Researcher: The target is the Antitoxin SocA-like Panacea domain-containing protein from Adlercreutzia equolifaciens.

Target sequence: MLEKDYPDTVRLYELAERFFALADDDLTNKAMQKLVYYAQGFSAVLLGHPIVTQEPKAWAAGPVYGQLWHELKEDPGFCSRCSEDDSPFSREEEQLIEAVSSAFRLYSGTMLSEMTHREDPWLKARERAGAVDGEACKEPILMEDIEAYFSGVVEKLDISIPEDIRKYPEMAMEKWRPVL

Starting minibinder sequence: NEEKKEEIEELMIEIMQIFKKIFNIIGDNIEFSESSESISEVLKEIIPLLFQLTYLVQLLLKYLK

Predicted structure:
């Protein structure tokens, strides 16, 4: 079942538009999915509530918000055409969005996808589905797993304000440097 | 197939974007690099981009087989 009938897609599409507006370059669909995913994880912990209502799926390339994926694929320019009279996001949510964009924009969508492959929420969803590496999978990534994982990240790295979010991708990328 | 073609095209876009980031960093600093400390800071920004570039090129080569 595709996610075209997900309720309250306004916040999901507006979040993508905000990330597009903040980007220095065009965002690939893959990069956008990961920015939305990381915004959700850090919002749940730092703000105490999710920023979107949809659950991502544990696709082979990492967490994906399927309705957003299909919109970007079918209409690649939709994010560049929107004019925002009113933001659906609070001041705290806007600060989080900006911090996530700043923290993760150095990394390509493929590199962010590789990061998510090492994170428990995606791994647990793949395990529940019995999906082997590279296999197609549409198992939902559970919000409780997202919350548990990012709570651990925030605690381990002493992330107390949105500006601290950059500590996470920096730590994760350091772990890959010897492999490359 | 169509999915493999899309993956290759996306990798090429990502590789091009990394080159653009590297060139912008060098271009922004080429006339203001007055000390070894300044050069060191520019190189520290470029190193993680080079690691990504290497990984993405290797992955692209794998897909082209």
């Amino acid at each position: 079942m595709l996610e075209k009938d997900y309720p309250d897609t306004v916040r999901l599409y507006e979040l993508a538009e905000r990330f597009f507006a903040l980007a220095d370059d065009d965002l690939t669909n893959k990069a956008m999915q990961k920015l939305v995913y990381y915004a959700q994880g850090f919002s749940a912990v730092l703000l105490g509530h999710p920023i979107v209502t949809q659950e991502p799926k544990a696709w082979a390339a990492g967490p994906v918000y399927g309705q957003l994926w299909h919109e970007l694929k079918e209409d690649p320019g939709f994010c560049s055409r929107c004019s925002e009279d009113d933001s659906p996001f609070s001041r705290e949510e806007e600060q989080l969005i900006e911090a996530v964009s700043s923290a993760f924009r150095l990394y390509s969508g493929t590199m962010l996808s590789e990061m998510t492959h090492r994170e428990d929420p995606w791994l647990k969803a793949r395990e529940r589905a019995g999906a082997v590496d590279g296999e197609a999978c549409k198992e939902p990534i559970l919000m409780e797993d997202i919350e548990a994982y990012f709570s651990g990240v925030v605690e381990k790295l002493d992330i107390s304000i949105p500006e601290d979010i950059r500590k996470y991708p920096e730590m994760a990328m350091e772990k890959w440097r010897p492999v490359l | 197939n169509e999915e493999k073609k899309e993956e290759i095209e996306e990798l090429m876009i990502e590789i091009m974007q990394i080159f653009k980031k590297i060139f912008n960093i060098i271009g922004d600093n080429i006339e203001f690099s007055e000390s070894s400390e300044s050069i060191s800071e520019v190189l520290k920004e470029i190193i993680p981009l080079l690691f990504q570039l290497t990984y993405l090129v290797q992955l692209l080569l794998k897909y082209l087989k």

Modeller: All structures and outcomes here come from computation, and none is measured.

Researcher: The first round is I46V, in the binder's second helix, where Ile46 has no lasting contact with the target. What happens?

Modeller: Predicted binding is about the same, so the starting design stays. Valine makes no steady contact either, which probably explains why losing a methyl group matters so little.

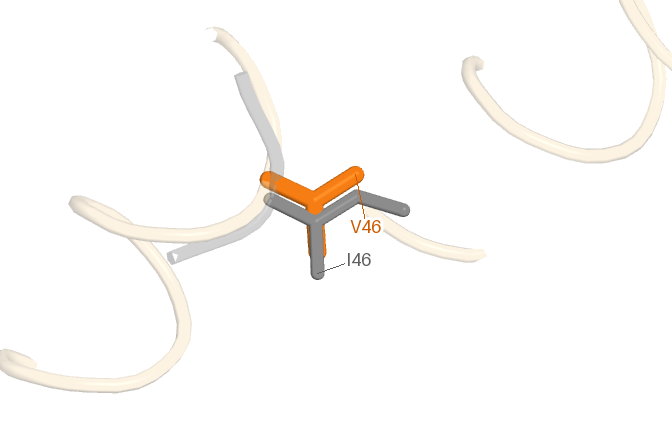
I46V, with the old side chain gray and the new one orange; target residues, blue in close-ups, are too distant to appear here. Dashes in these pictures mark polar contacts in a single prediction; the text counts only contacts that most of the models share.

Researcher: In the first helix, binder Glu7 forms a salt bridge with target Lys30. What does E7D do?

Modeller: The predicted effect is neutral, and Glu7 stays. The shorter aspartate loses the bridge but keeps the negative charge, which may still attract the lysine from farther away.

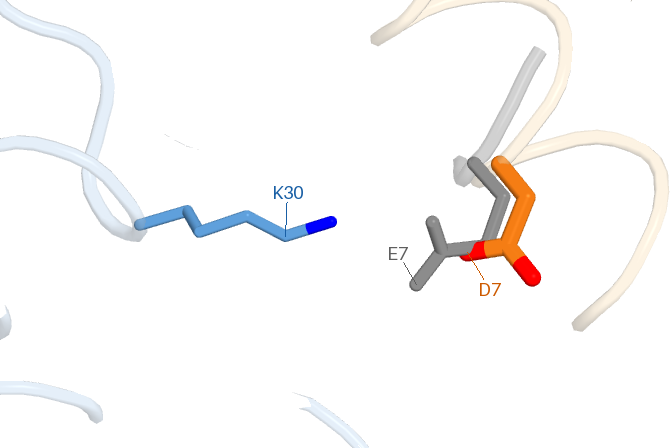
E7D, shown with target Lys30.

Researcher: P48L replaces a second-helix proline that rests against target Leu106. How does it fare?

Modeller: Predicted binding is much stronger, making this the best design so far. Leucine reaches target Leu106, Tyr107 and Met173. Binder Glu45 gains contacts with target Arg105 and Leu106, and a hydrogen bond to target Ser108 passes from binder Glu14 to Gln52. Leucine probably fills the hydrophobic patch better, and removing proline may also steady the helix.

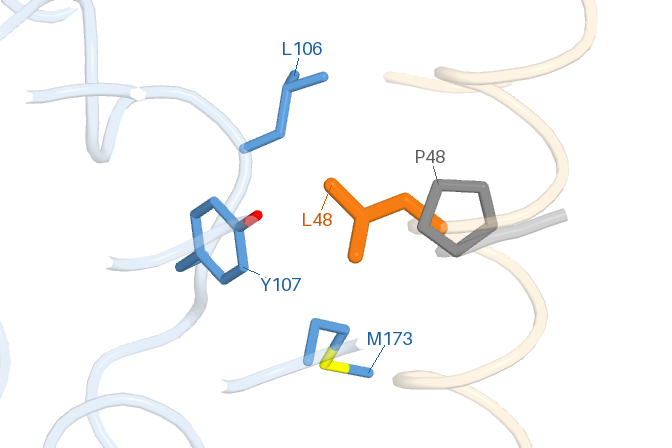
P48L, shown with target Leu106, Tyr107 and Met173.

Researcher: Next door, binder Leu49 also lies against target Leu106. With Leu48 in place, what about L49I?

Modeller: That is expected to hurt, so Leu49 stays. Isoleucine only grazes target Leu106. It is similarly hydrophobic, but branches nearer the backbone, a shape that seems to fit less well.

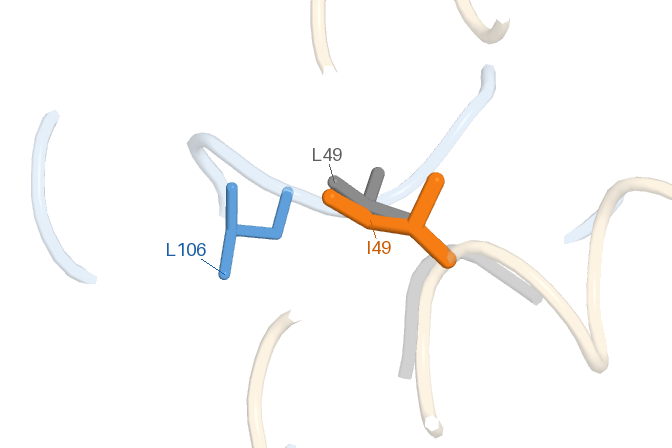
L49I, shown with target Leu106.

Researcher: Binder Glu45, in the second helix, now makes a salt bridge to target Arg105 and leans on target Leu106. What follows from E45F?

Modeller: By the model, the design is far less likely to bind, and the change is dropped. Phenylalanine finds no stable contact, and the binder sits differently. The lost charge pair may have helped fix its orientation.

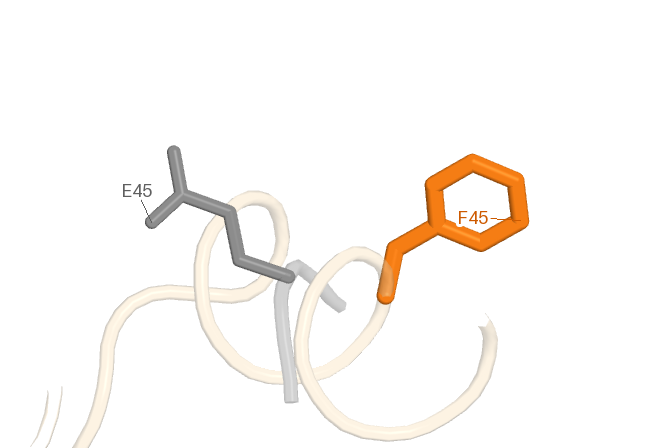
E45F, with the old binder laid onto the new pose and no target residue near enough to draw.

Researcher: Binder Glu10, in the first helix, touches target Lys30 and forms a salt bridge with it. How does E10N compare?

Modeller: The predicted effect is positive, so Asn10 joins Leu48 in the best design so far. Asparagine trades the lysine contacts for a hydrogen bond to target Thr110. Since binder Glu7 already pairs with that lysine, a separate polar contact may be worth more than a second bridge.

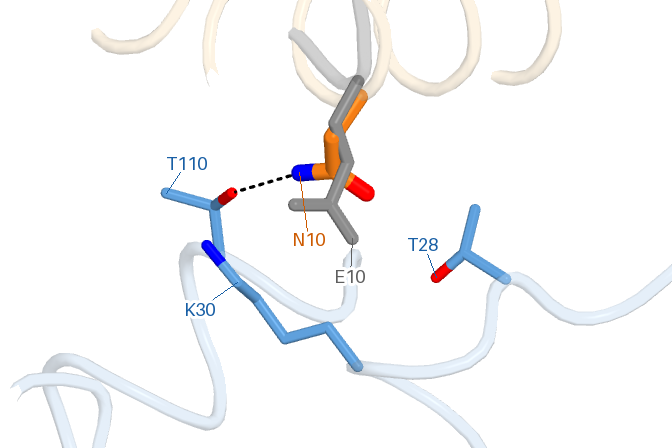
E10N, shown with target Thr28, Lys30 and Thr110.

Researcher: F51Y adds a hydroxyl to a second-helix ring that contacts target Met173, Arg177 and Leu180. Does it matter?

Modeller: Predicted binding hardly moves, and Phe51 stays. Tyrosine keeps target Met173 and Leu180 but loses Arg177, while binder Thr54 picks up target Leu180. The gain and loss may cancel.

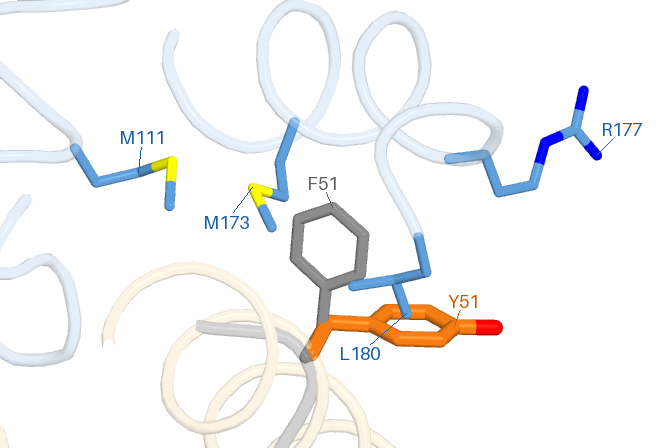
F51Y, shown with target Met111, Met173, Arg177 and Leu180.

Researcher: What about E45L, at the binder glutamate that meets target Arg105 and Leu106?

Modeller: It is expected to hurt badly, so Glu45 remains. Leucine holds no steady contact, and the binder adopts another pose. A hydrophobic side chain apparently cannot stand in for the salt bridge.

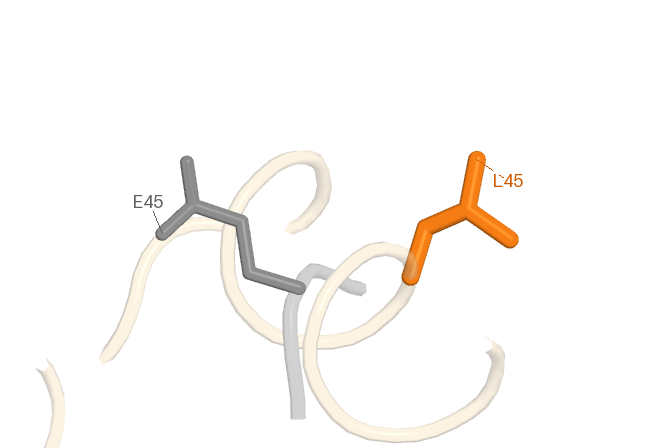
E45L, with the old binder overlaid on the new pose and no target residue within drawing range.

Researcher: Binder Tyr55, in the second helix, nestles against target Met111, Glu114 and Leu180, and hydrogen-bonds to that glutamate. What does Y55L give?

Modeller: Much weaker predicted binding, so tyrosine stays. Leucine touches target Met111 and Trp176 but gives up Glu114 and Leu180, and binder Asn10 loses its bond to target Thr110. The site seems to suit a broad ring with a polar tip.

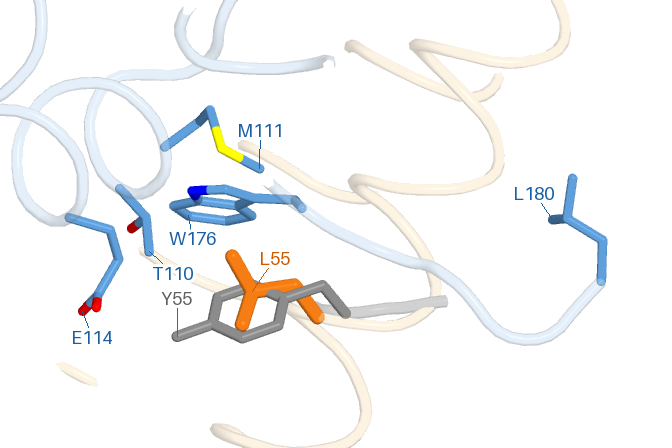
Y55L, shown with target Thr110, Met111, Glu114, Trp176 and Leu180.

Researcher: E7Q returns to binder Glu7, the salt-bridge partner of target Lys30. What is the result?

Modeller: The predicted effect is strongly negative, and Glu7 is retained. Glutamine has no lasting contact. Aspartate also lost the bridge, at no evident cost, so the negative charge may matter more than the bridge itself. That comparison is imperfect, because E7D belongs to an earlier design.

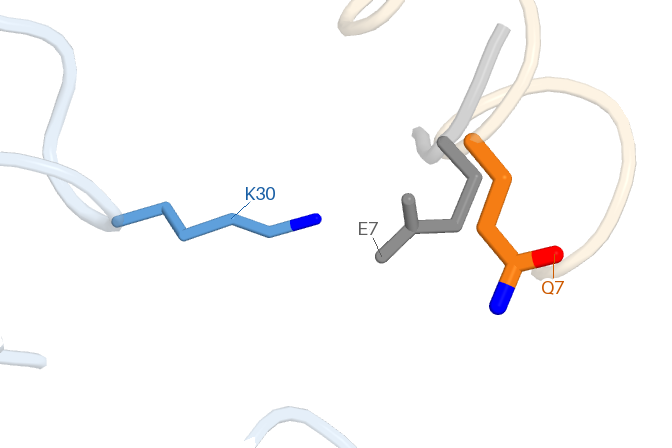
E7Q, shown with target Lys30.

Researcher: Binder Gln52, in the second helix, hydrogen-bonds to the backbone of target Leu106 and Ser108 and to that serine's side chain, and touches target Met111. And Q52Y?

Modeller: The model finds it far less likely to bind, so Gln52 stays. The binder cannot be placed reliably, leaving its new contacts unknown. A bulky ring probably cannot reproduce the bonds of an amide that both donates and accepts.

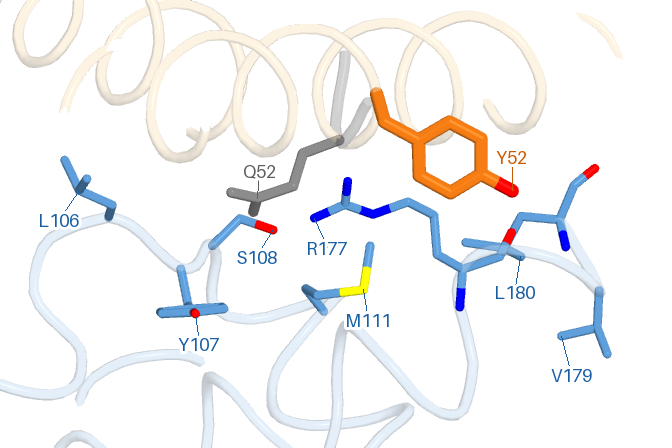
Q52Y laid onto the earlier design's pose, with target Leu106, Tyr107, Ser108, Met111, Arg177, Val179 and Leu180.

Researcher: In the first helix, binder Gln17 touches target Asp25 and hydrogen-bonds to the backbone of target Asp26. How does Q17R do?

Modeller: Predicted binding is far weaker, and the change is discarded. Arginine forms a salt bridge with target Asp24, but the binder shifts, and its Phe51 and Tyr55 both lose target Leu180. Accommodating the longer side chain seems to cost packing elsewhere.

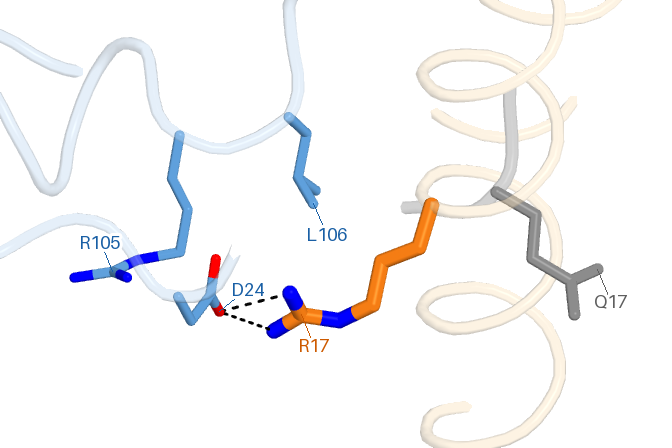
Q17R, with the old binder laid onto the new pose beside target Asp24, Arg105 and Leu106.

Researcher: E45Q puts an amide where binder Glu45 meets target Arg105 and Leu106. What is predicted?

Modeller: A large negative effect, so Glu45 stays. Glutamine makes no steady contact, and the binder settles differently. It is nearly glutamate's size yet fares like phenylalanine and leucine, which points to charge as the feature all three lack.

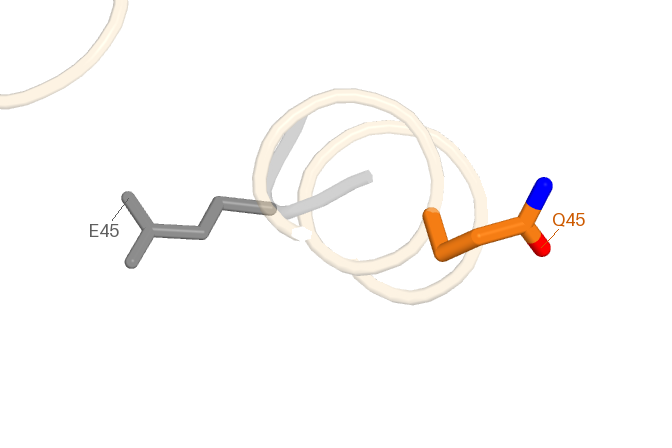
E45Q, with the old binder superimposed on the new pose and no target residue close enough to show.

Researcher: L49Y puts an aromatic ring where binder Leu49 contacts target Leu106. How does that turn out?

Modeller: The design is less likely to bind, by the model, and Leu49 remains. Tyrosine still touches target Leu106, but the salt bridges from binder Lys20 to target Asp25 and binder Glu45 to target Arg105 disappear. A hydrogen bond to target Ser108 also moves from binder Gln52 back to Glu14. The larger ring may disturb the wider fit.

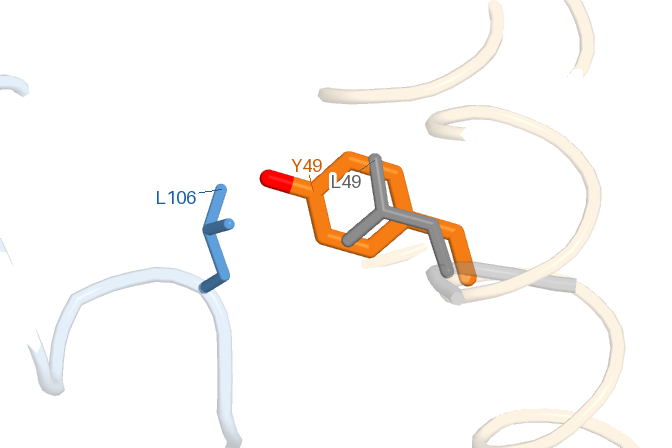
L49Y, shown with target Leu106.

Researcher: Binder Leu11, in the first helix, sits against target Thr110. What about L11M?

Modeller: It is expected to hurt greatly, so leucine stays. Methionine keeps no stable contact, and the pose changes. Its flexible chain may hold this spot less well, though one lost contact does not fully explain so large an effect.

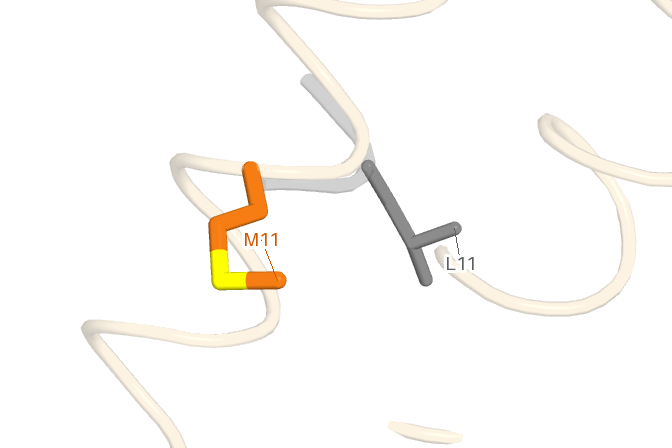
L11M, with the old binder laid onto the new pose and no target residue near enough to appear.

Researcher: Binder Glu6, early in the first helix, forms a salt bridge with target Lys73. What does E6L do?

Modeller: Predicted binding is much weaker, and Glu6 is kept. Leucine has no lasting target contact, so the change probably removes a useful attraction and supplies no packing in return.

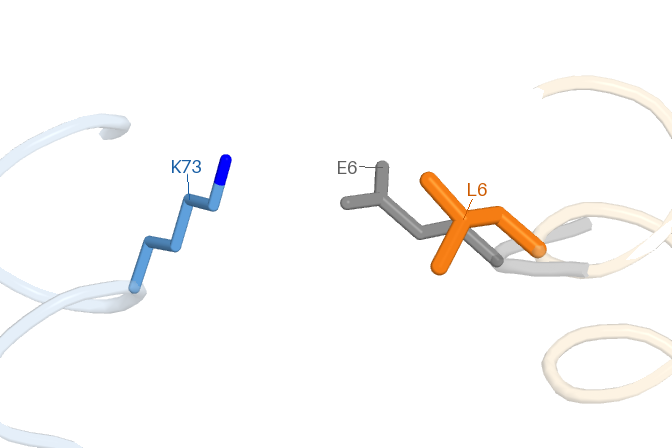
E6L, shown with target Lys73.

Researcher: Which design is best overall?

Modeller: The one carrying P48L and E10N. Its predicted binding is far stronger than the starting design's, and its interface is modelled with confidence.

Final sequence: NEEKKEEIENLMIEIMQIFKKIFNIIGDNIEFSESSESISEVLKEIILLLFQLTYLVQLLLKYLK

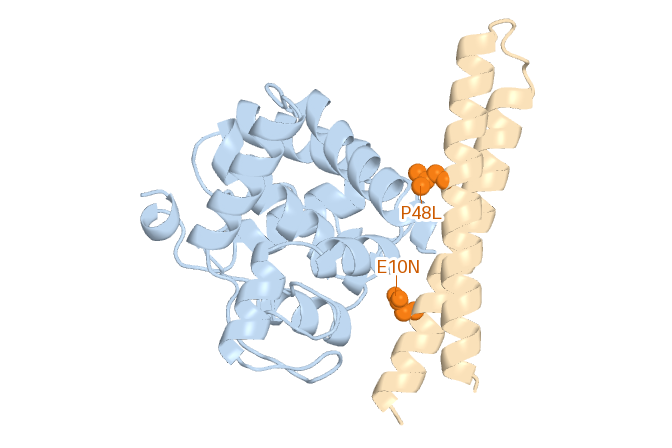
The whole final complex, with the target pale blue, the binder pale orange and the side chains changed by E10N and P48L as orange spheres.

Researcher: What does this target want from a binder?

Modeller: The predictions favor close hydrophobic packing from the second helix: leucine at 48 against target Leu106, Tyr107 and Met173, leucine at 49, either phenylalanine or tyrosine at 51, and tyrosine at 55 reaching target Glu114. On the first helix, they favor Leu11 against target Thr110.

They also favor amides at binder positions 10, 17 and 52, bonding respectively to target Thr110, the Asp26 backbone and the loop from Leu106 to Ser108. Negative charge is preferred at binder positions 6, 7 and 45, facing target Lys73, Lys30 and Arg105. Binder Glu14, Lys20, Lys21 and Leu56 make contacts too, but no round tests their importance.

By the model, the things to avoid are neutralizing those three acids, leaving proline at 48, swapping leucine for methionine at 11 or for isoleucine or tyrosine at 49, and losing the ring at 55. Larger side chains at 17 and 52 also look unfavorable, even when, as with arginine at 17, they add a salt bridge.